Side-chain edits in a nanobody designed against an archaeal winged helix-turn-helix protein

The starting design was a 123-residue nanobody, modelled with its CDR3 loop lying along a strand of the target, an archaeal winged helix-turn-helix domain-containing protein. All structures and outcomes here were computed, and none was measured. Residues are numbered sequentially along each chain, not by an antibody scheme.

Target sequence: MCEERKNNIGCCEEPPTENIKKLRKIAKALHCKKRWEIIGIIGTGTATTSQIKNQLQKQQEITQSSLYYHLSQLKKSGIIEVQNYKEKGQGAPEKNWKLTTQKIEIDLLKQNKKNKEKTK

Starting design: EVQLVESGGGVVQPGGSLRLSCAASGFTFSDSYMYWYRQAAGIERELIASINRRGSTDYVDSVKGRFTISRDNSENTMYLQMNSLRAEDTGLYYCASQEGGLVVLPNANPEYWGQGTLVTVSS

Co-folded model of the target and the binder:
């Protein structure tokens, strides 16, 4: 039940709106220490997948599949994107990542669709 | 349908000025985040200026102090005042928008695009 929320963080009776789904996706992506480290490594510039892996491994081993999972979560949330592909010497080009934005804005007083004018 | 229509492009000498306009319809303009992008021949379009729903602006370094983005919510129109134009400013200028709402990632992949207006700075 929603009123006893120890095992249920949100209201369970309402289907999520598109804005709530977007907020949840972003919150999930940012609820991970490793993904905050990746954000910091990319910073205001760019970082290739190899550069990100090398920086993360200075603290703790990370598998390639674990790194790809983290990057996928950040990309799906809209926080990072591929800027271009970089030469990797004799290997195939690799993705060069950037932040799409340096901040996320949440309008606590904004209700979705309150001033819907027209779609056409 | 959402429409973004740019105007004000043209040919200008180096050091000259132009003012671009973007007329918007089909969405709540006052809640939108608005952007100017430009694309020089043979390269990817780049974000050059943005203005959020509260009027806060941001610019890339190459245009700071020369370009001013503004918006008029009563006319559903965004502007770009371009001063001290240089040959490197030549390109196709696009208006782009991102609807607001509860959560916004500013500067990320705008949802709607205009067709562009051409600016040529020639000596």
């Amino acid at each position: 039940m929603c009123e006893e929320r120890k095992n249920n963080i949100g209201c369970c009776e309402e289907p999520p709106t598109e804005n709530i789904k977007k907020l949840r996706k972003i919150a999930k992506a940012l609820h991970c220490k490793k993904r905050w480290e990746i954000i910091g490594i990319i910073g205001t510039g760019t970082a290739t997948t190899s550069q990100i892996k090398n920086q993360l491994q200075k603290q703790q081993e990370i598998t390639q599949s674990s790194l790809y999972y983290h990057l996928s979560q950040l990309k799906k949330s809209g926080i990072i994107e591929v800027q271009n592909y970089k030469e990797k010497g004799q290997g195939a080009p690799e993705k060069n990542w950037k932040l799409t934005t340096q901040k996320i804005e949440i309008d606590l007083l904004k209700q979705n669709k309150k001033n819907k004018e027209k779609t056409k | 349908e959402v429409q973004l229509v740019e105007s004000g492009g043209g040919v200008v000498q180096p050091g000259g000025s132009l003012r671009l306009s973007c007329a918007a319809s089909g969405f709540t303009f006052s809640d939108s985040y608005m952007y100017w992008y430009r694309q020089a021949a043979g390269i990817e379009r780049e974000l050059i200026a943005s203005i959020n729903r509260r009027g806060s602006t941001d610019y890339v370094d190459s245009v700071k102090g020369r370009f001013t983005i503004s918006r008029d919510n009563s006319e559903n129109t965004m502007y770009l005042q371009m001063n001290s134009l240089r040959a490197e400013d030549t390109g196709l200028y696009y208006c782009a928008s991102q609807e607001g709402g509860l959560v916004v990632l500013p500067n990320a992949n705008p949802e709607y695009w205009g067709q562009g207006t051409l600016v040529t700075v020639s000596s």

Binder L102 and V104 formed backbone-to-backbone hydrogen bonds with target D107 and E105, respectively. Binder L102 also lay against target N19 and I106, V103 against L23 and I106, and L105 among I26, G78, T101 and I104. The backbones of binder V103 and P106 bonded to target K22 and T101, while binder P106 and A108 rested on target E105 and T100. In CDR1, binder D31 formed a salt bridge with target K110, and binder Y33 leaned on and hydrogen-bonded to target E105. Each variant was made from, and compared with, the best design up to that point, called the parent.

Making R53→S in the binder's CDR2 left predicted binding about where it was. The arginine had only grazed target D107, and serine made no lasting contact. The positive charge apparently contributed little despite the nearby acid, and the starting design remained the parent.

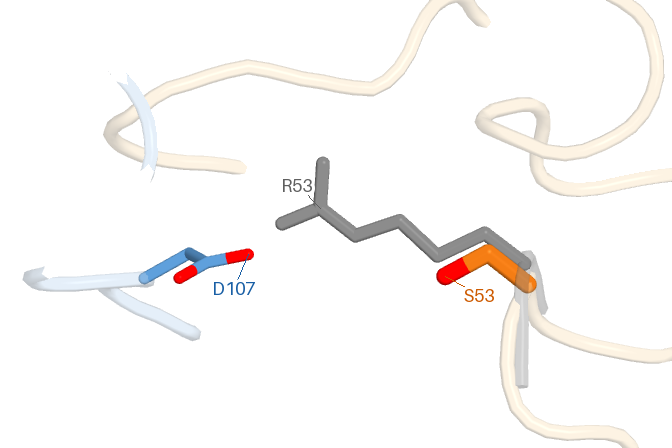
R53→S near target D107, with the old side chain in gray, the new one in orange and the target in blue. Each close-up shows one of several predicted models, with close polar atoms joined by dashes; only those that persist from model to model count as bonds in the text.

Against the parent, V104→I + A108→N was predicted to be weaker. These binder positions had supplied a backbone bond to target E105 and a small nonpolar contact with target T100. The variant could not be placed reliably, so its contacts were unknown and neither enlarged side chain could be blamed alone. Both edits were dropped.

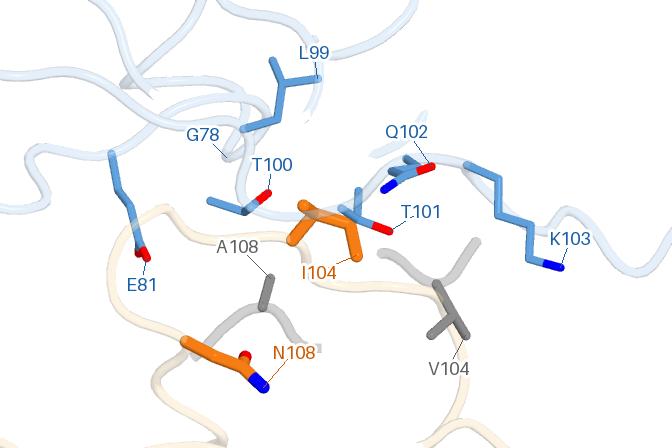
V104→I + A108→N laid onto the parent's pose, near target G78, T100, T101 and K103.

The computed result for D31→I + R54→N was a probable loss in affinity. Binder D31 had paired with target K110, and binder R54 had brushed target D107. Removing both charges may have cost electrostatic attraction, but no dependable pose emerged to show this, and the two effects could not be separated. The pair was discarded.

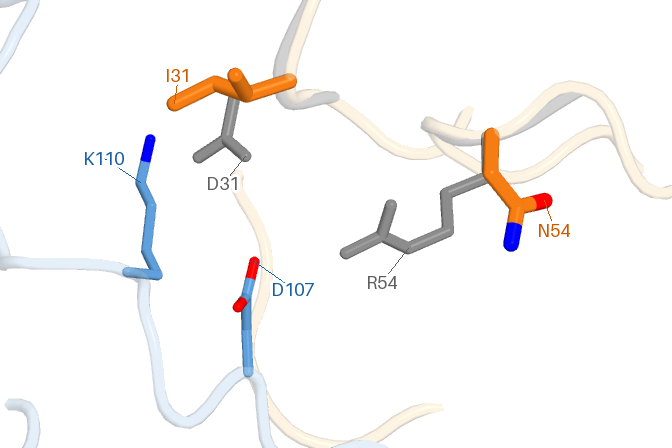
D31→I + R54→N laid onto the parent's pose, beside target D107 and K110.

The R53→Y + V104→T variant was predicted to bind more tightly than the parent. Where arginine had scarcely reached the target, binder Y53 hydrogen-bonded to target D107 and lay against target K110. Tyrosine suits such a site, offering a hydroxyl to a carboxylate and a flat ring to the hydrocarbon stem of a lysine. Binder T104 kept the backbone bond to target E105. The new contacts pointed to the tyrosine, although neither edit was tested alone. Both were carried forward.

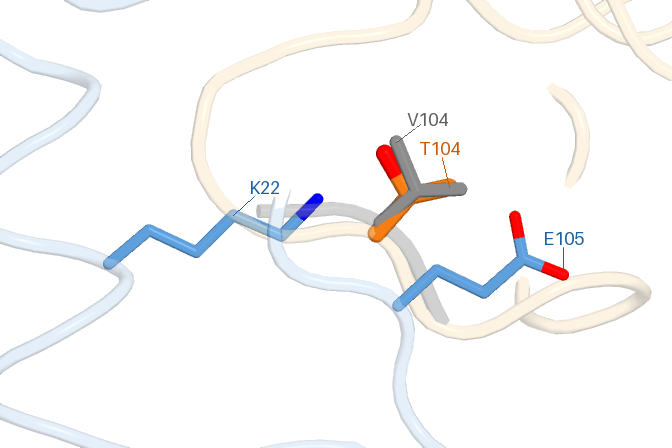
V104→T with target K22 and E105.

Introducing A108→Y lowered predicted binding. The tyrosine kept alanine's contact with target T100 and also reached target G78, but binder L105 lost a contact with target I79 that it had in the parent. The ring may have crowded the neighboring part of the loop, and the edit was not kept.

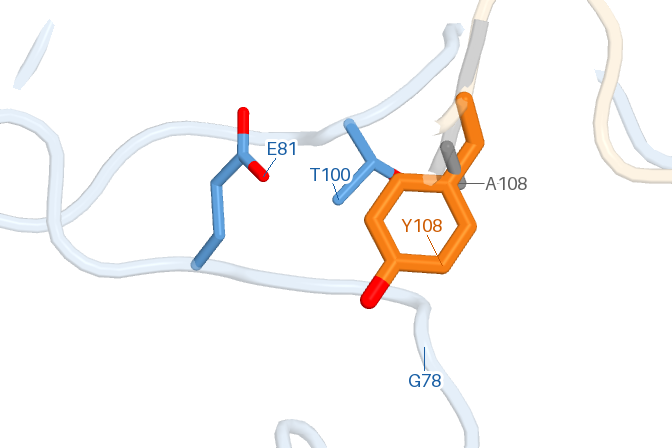
A108→Y with target G78, E81 and T100.

Relative to the parent, G100→W was modelled as far weaker. Binder G100 had made only glancing contact with target K110, and the tryptophan variant had no well-defined placement. Glycine takes little room and permits backbone angles that other residues disfavor, and either property may have mattered here. The parent was retained.

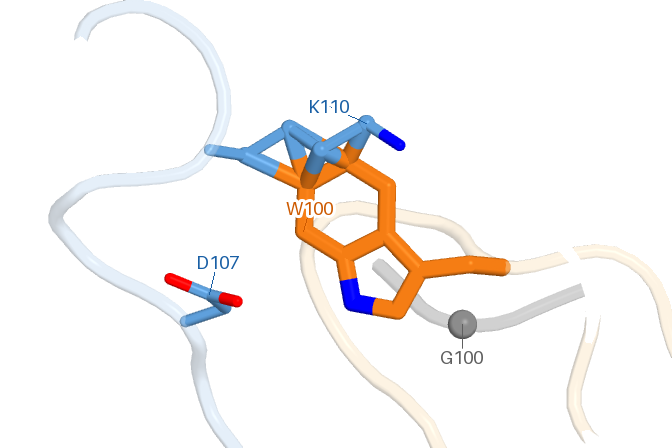
G100→W with target D107 and K110.

For D31→L + L105→P, the prediction was a large loss in affinity. In the parent, binder D31 formed salt bridges with target K110 and K116, and binder L105 nestled among target I26, G78, I79, T101 and I104. The variant's pose was uncertain. Leucine cannot form a salt bridge, and proline both shortens the side chain's reach and constrains the backbone, so either edit could have been responsible. Neither was kept.

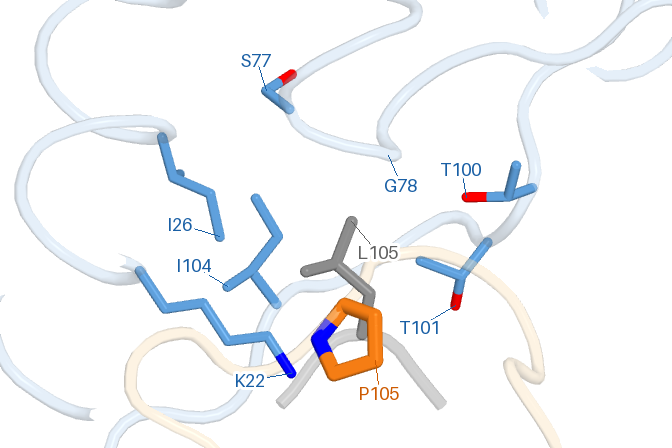
L105→P laid onto the parent's pose, among target I26, G78, T101 and I104.

The complex with the P106→V + A108→G variant was computed to be tighter than the parent's. Binder V106 kept proline's contacts with target T101 and E105, and added both packing and a backbone-to-backbone hydrogen bond with target K103. Valine has the amide hydrogen that proline lacks, which plausibly let the strand pairing extend. Binder G108 retained only a faint contact with target T100. Elsewhere, binder N52 gained a hydrogen bond to target E105 and binder L102 reached target I20, while binder L105 lost target I79. The two edits went forward together.

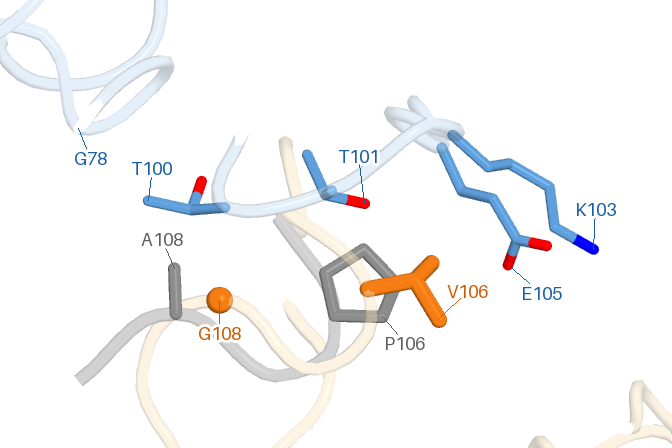
P106→V + A108→G with target T100, T101, K103 and E105.

With N107→L in the binder, predicted binding fell sharply. Asparagine had lightly touched target T100 and T101, and leucine skimmed only T100. So small a change in contacts did not explain the loss, though the asparagine may have helped to shape the loop. It stayed in place.

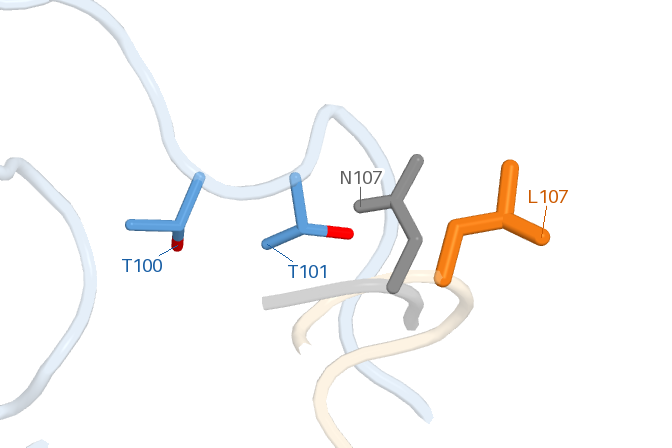
N107→L with target T100 and T101.

Compared with the parent, T104→S was predicted to be roughly equivalent. Serine made the same backbone bond to target E105 as threonine, and as valine before it. This suggested that the position worked mainly through its backbone, with little need for threonine's methyl group. The parent kept T104.

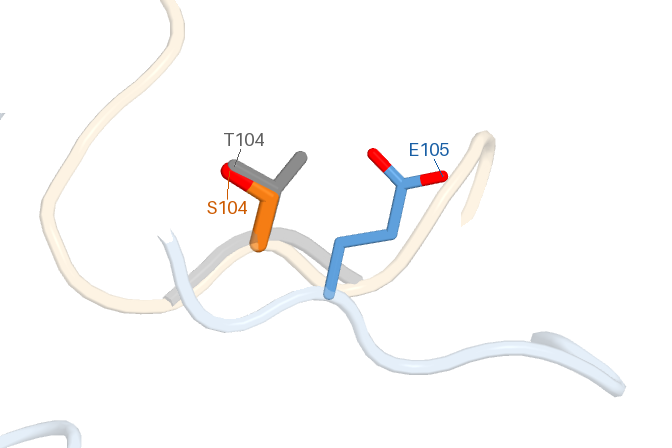
T104→S with target E105.

The modelled effect of S32→Y in CDR1 was a probable gain in affinity. Neither serine nor tyrosine made a persistent contact with the target, but binder Y53 now packed against target D107 as well as bonding to it. The benefit may therefore have been indirect, with the new ring helping to position nearby binder residues. This variant became the parent.

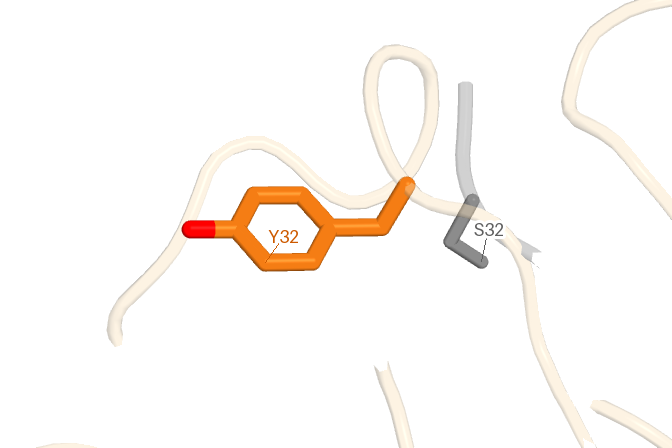
S32→Y, with no target residue close enough to be drawn.

The L102→G variant was expected to bind less tightly than the parent. Glycine preserved the backbone bond to target D107 but gave up leucine's contacts with N19, I20 and L23 on a target helix. Binder V103 regained a backbone hydrogen bond to target K22, which apparently did not make up for the lost nonpolar packing. Leucine was retained.

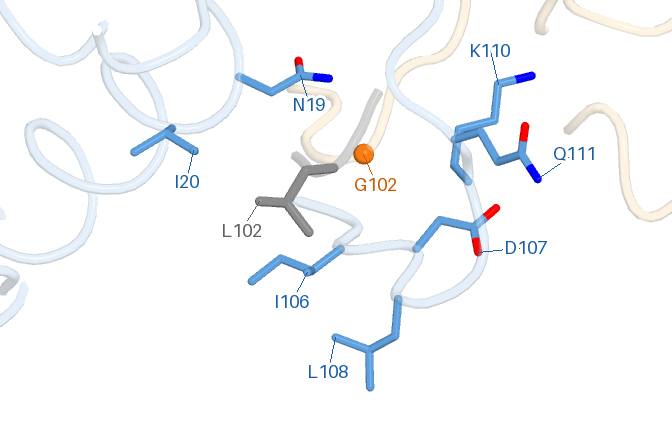
L102→G with target N19, I20, I106 and D107.

Making V103→W reduced predicted binding greatly. Valine had fitted against target K22, L23, I26 and I106, a largely hydrophobic patch where helix meets strand. Tryptophan kept all but the K22 contact, a change that seemed too modest to account for the loss. Its bulky ring probably fitted poorly in a space suited to valine, and the edit was rejected.

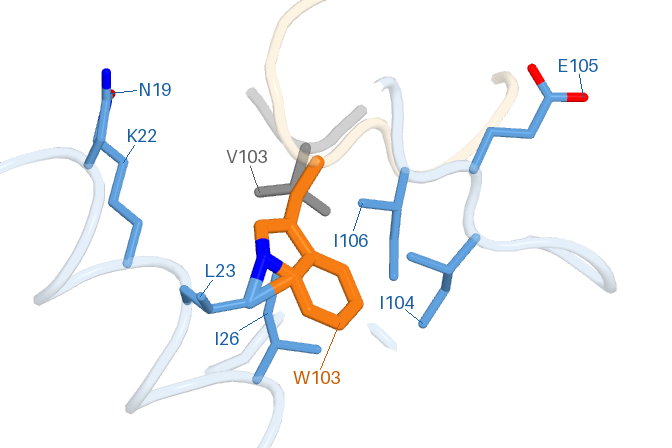
V103→W with target K22, L23, I26 and I106.

Set against the parent, G101→T + L105→S was computed to be far weaker. Binder G101 had grazed target N19, D107 and K110, while binder L105 had sat among target K22, I26, G78, T101 and I104. No trustworthy pose was obtained for the variant. Small, polar serine would fill leucine's site poorly, and threonine could have restricted the loop, but their shares of the loss were unknown. Both edits were dropped.

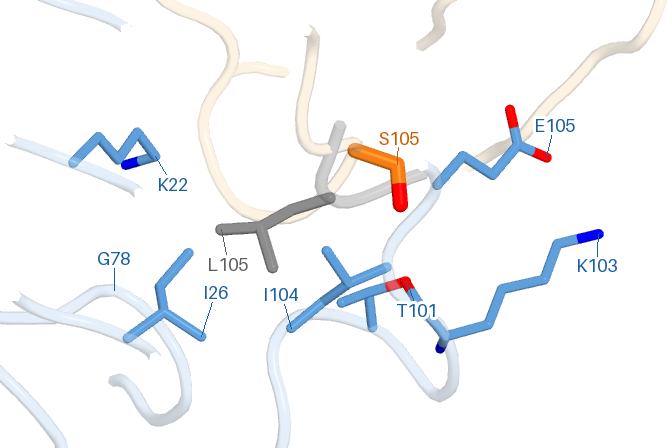
L105→S with target K22, I26, G78, T101 and I104.

For G108→A, the prediction was a likely gain in affinity. The restored methyl group settled against target T100, which glycine had hardly reached. Since tyrosine had also fared worse than alanine, the site appeared to favor a small nonpolar side chain. The result further implied that P106→V had driven the earlier paired gain. Alanine was carried forward.

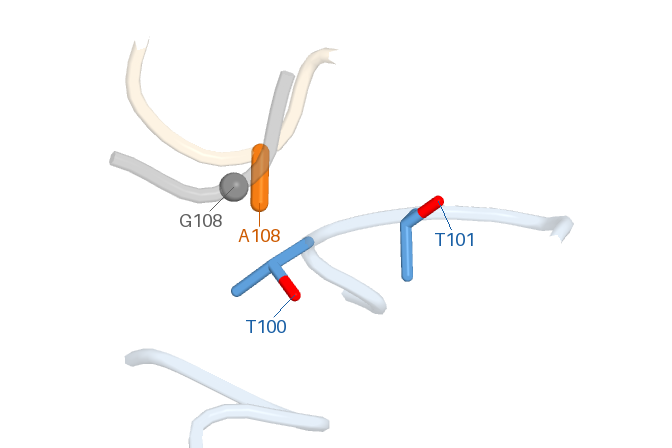
G108→A with target T100 and T101.

The V106→Q variant was predicted to bind much less tightly than the parent. Glutamine kept the backbone bonds to target T101 and K103 and the packing against target K103 and E105. It also added a hydrogen bond to E105, and binder L105 recovered its contact with target I79, so the contacts did not explain the result. One possible reason was that branched valine favors an extended backbone, whereas flexible, polar glutamine costs more to immobilize and strip of water. Valine was kept.

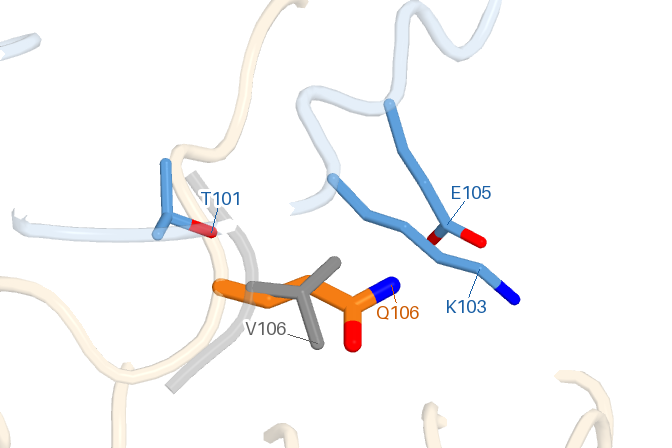
V106→Q with target T101, K103 and E105.

Introducing G100→Y weakened predicted binding. Where glycine had only brushed target K110, tyrosine lay against target D107 and K110 and hydrogen-bonded to target K113. However, binder D31 lost its salt bridge to target K110, binder N52 its bond to target E105, and binder Y53 its packing against target D107. The ring seemed to displace more useful contacts than it made, consistent with the poor showing of tryptophan here. The edit was not adopted.

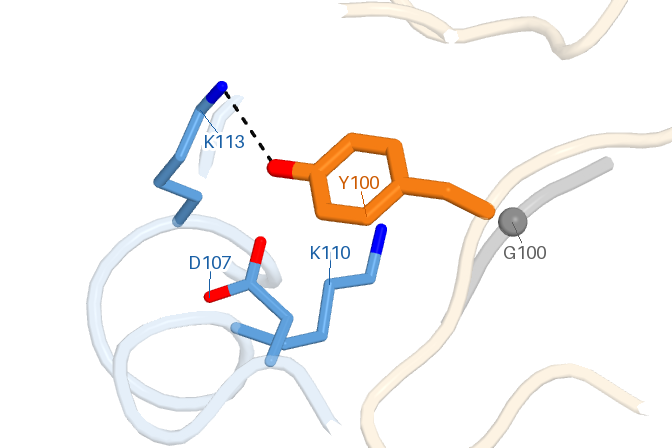
G100→Y with target D107, K110 and K113.

The best design overall was the parent established by G108→A. It differed from the start by S32→Y + R53→Y + V104→T + P106→V, position 108 having returned to alanine. It was predicted to bind far better than the starting design, and its confidently modelled interface also included salt bridges from binder R54 to target D107 and from binder D58 to target K103.

Final design: EVQLVESGGGVVQPGGSLRLSCAASGFTFSDYYMYWYRQAAGIERELIASINYRGSTDYVDSVKGRFTISRDNSENTMYLQMNSLRAEDTGLYYCASQEGGLVTLVNANPEYWGQGTLVTVSS

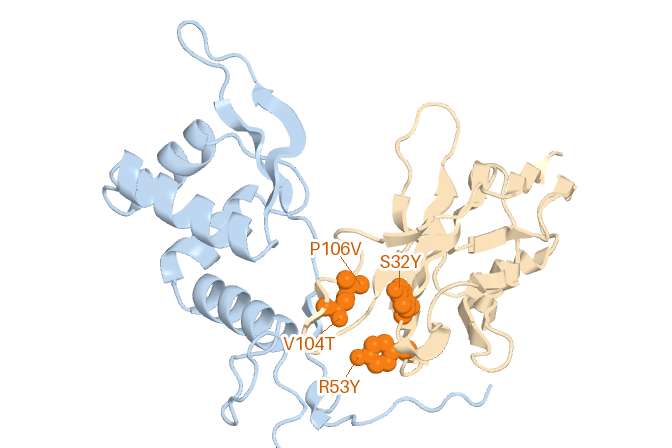
The final complex, with the target in pale blue, the binder in pale orange and the side chains that differ from the start as orange spheres.

The predictions favored a binder whose CDR3 paired its backbone with target K103, E105 and D107 while covering the adjacent hydrophobic surface, formed by target I20, L23, I26, I104 and I106, with aliphatic side chains. Binder L102, V103 and L105 provided that cover, although L105 was only ever edited alongside another residue. Binder position 104 accepted threonine or serine, position 106 did best with valine, which combined a backbone hydrogen-bond donor with a compact nonpolar side chain, and position 108 did best with alanine.

Around this core, the favored design met the target's charges with polar partners: binder D31 for target K110, Y33 and N52 for target E105, Y53 and R54 for target D107, and D58 for target K103. Binder Y32 appeared to help without steady contact of its own. The predictions argued against large aromatics at binder positions 100, 103 and 108, against removing the L102 side chain, and against glutamine at 106 or leucine at 107. Added contacts alone were a poor guide, since several variants made new ones and still lost predicted affinity.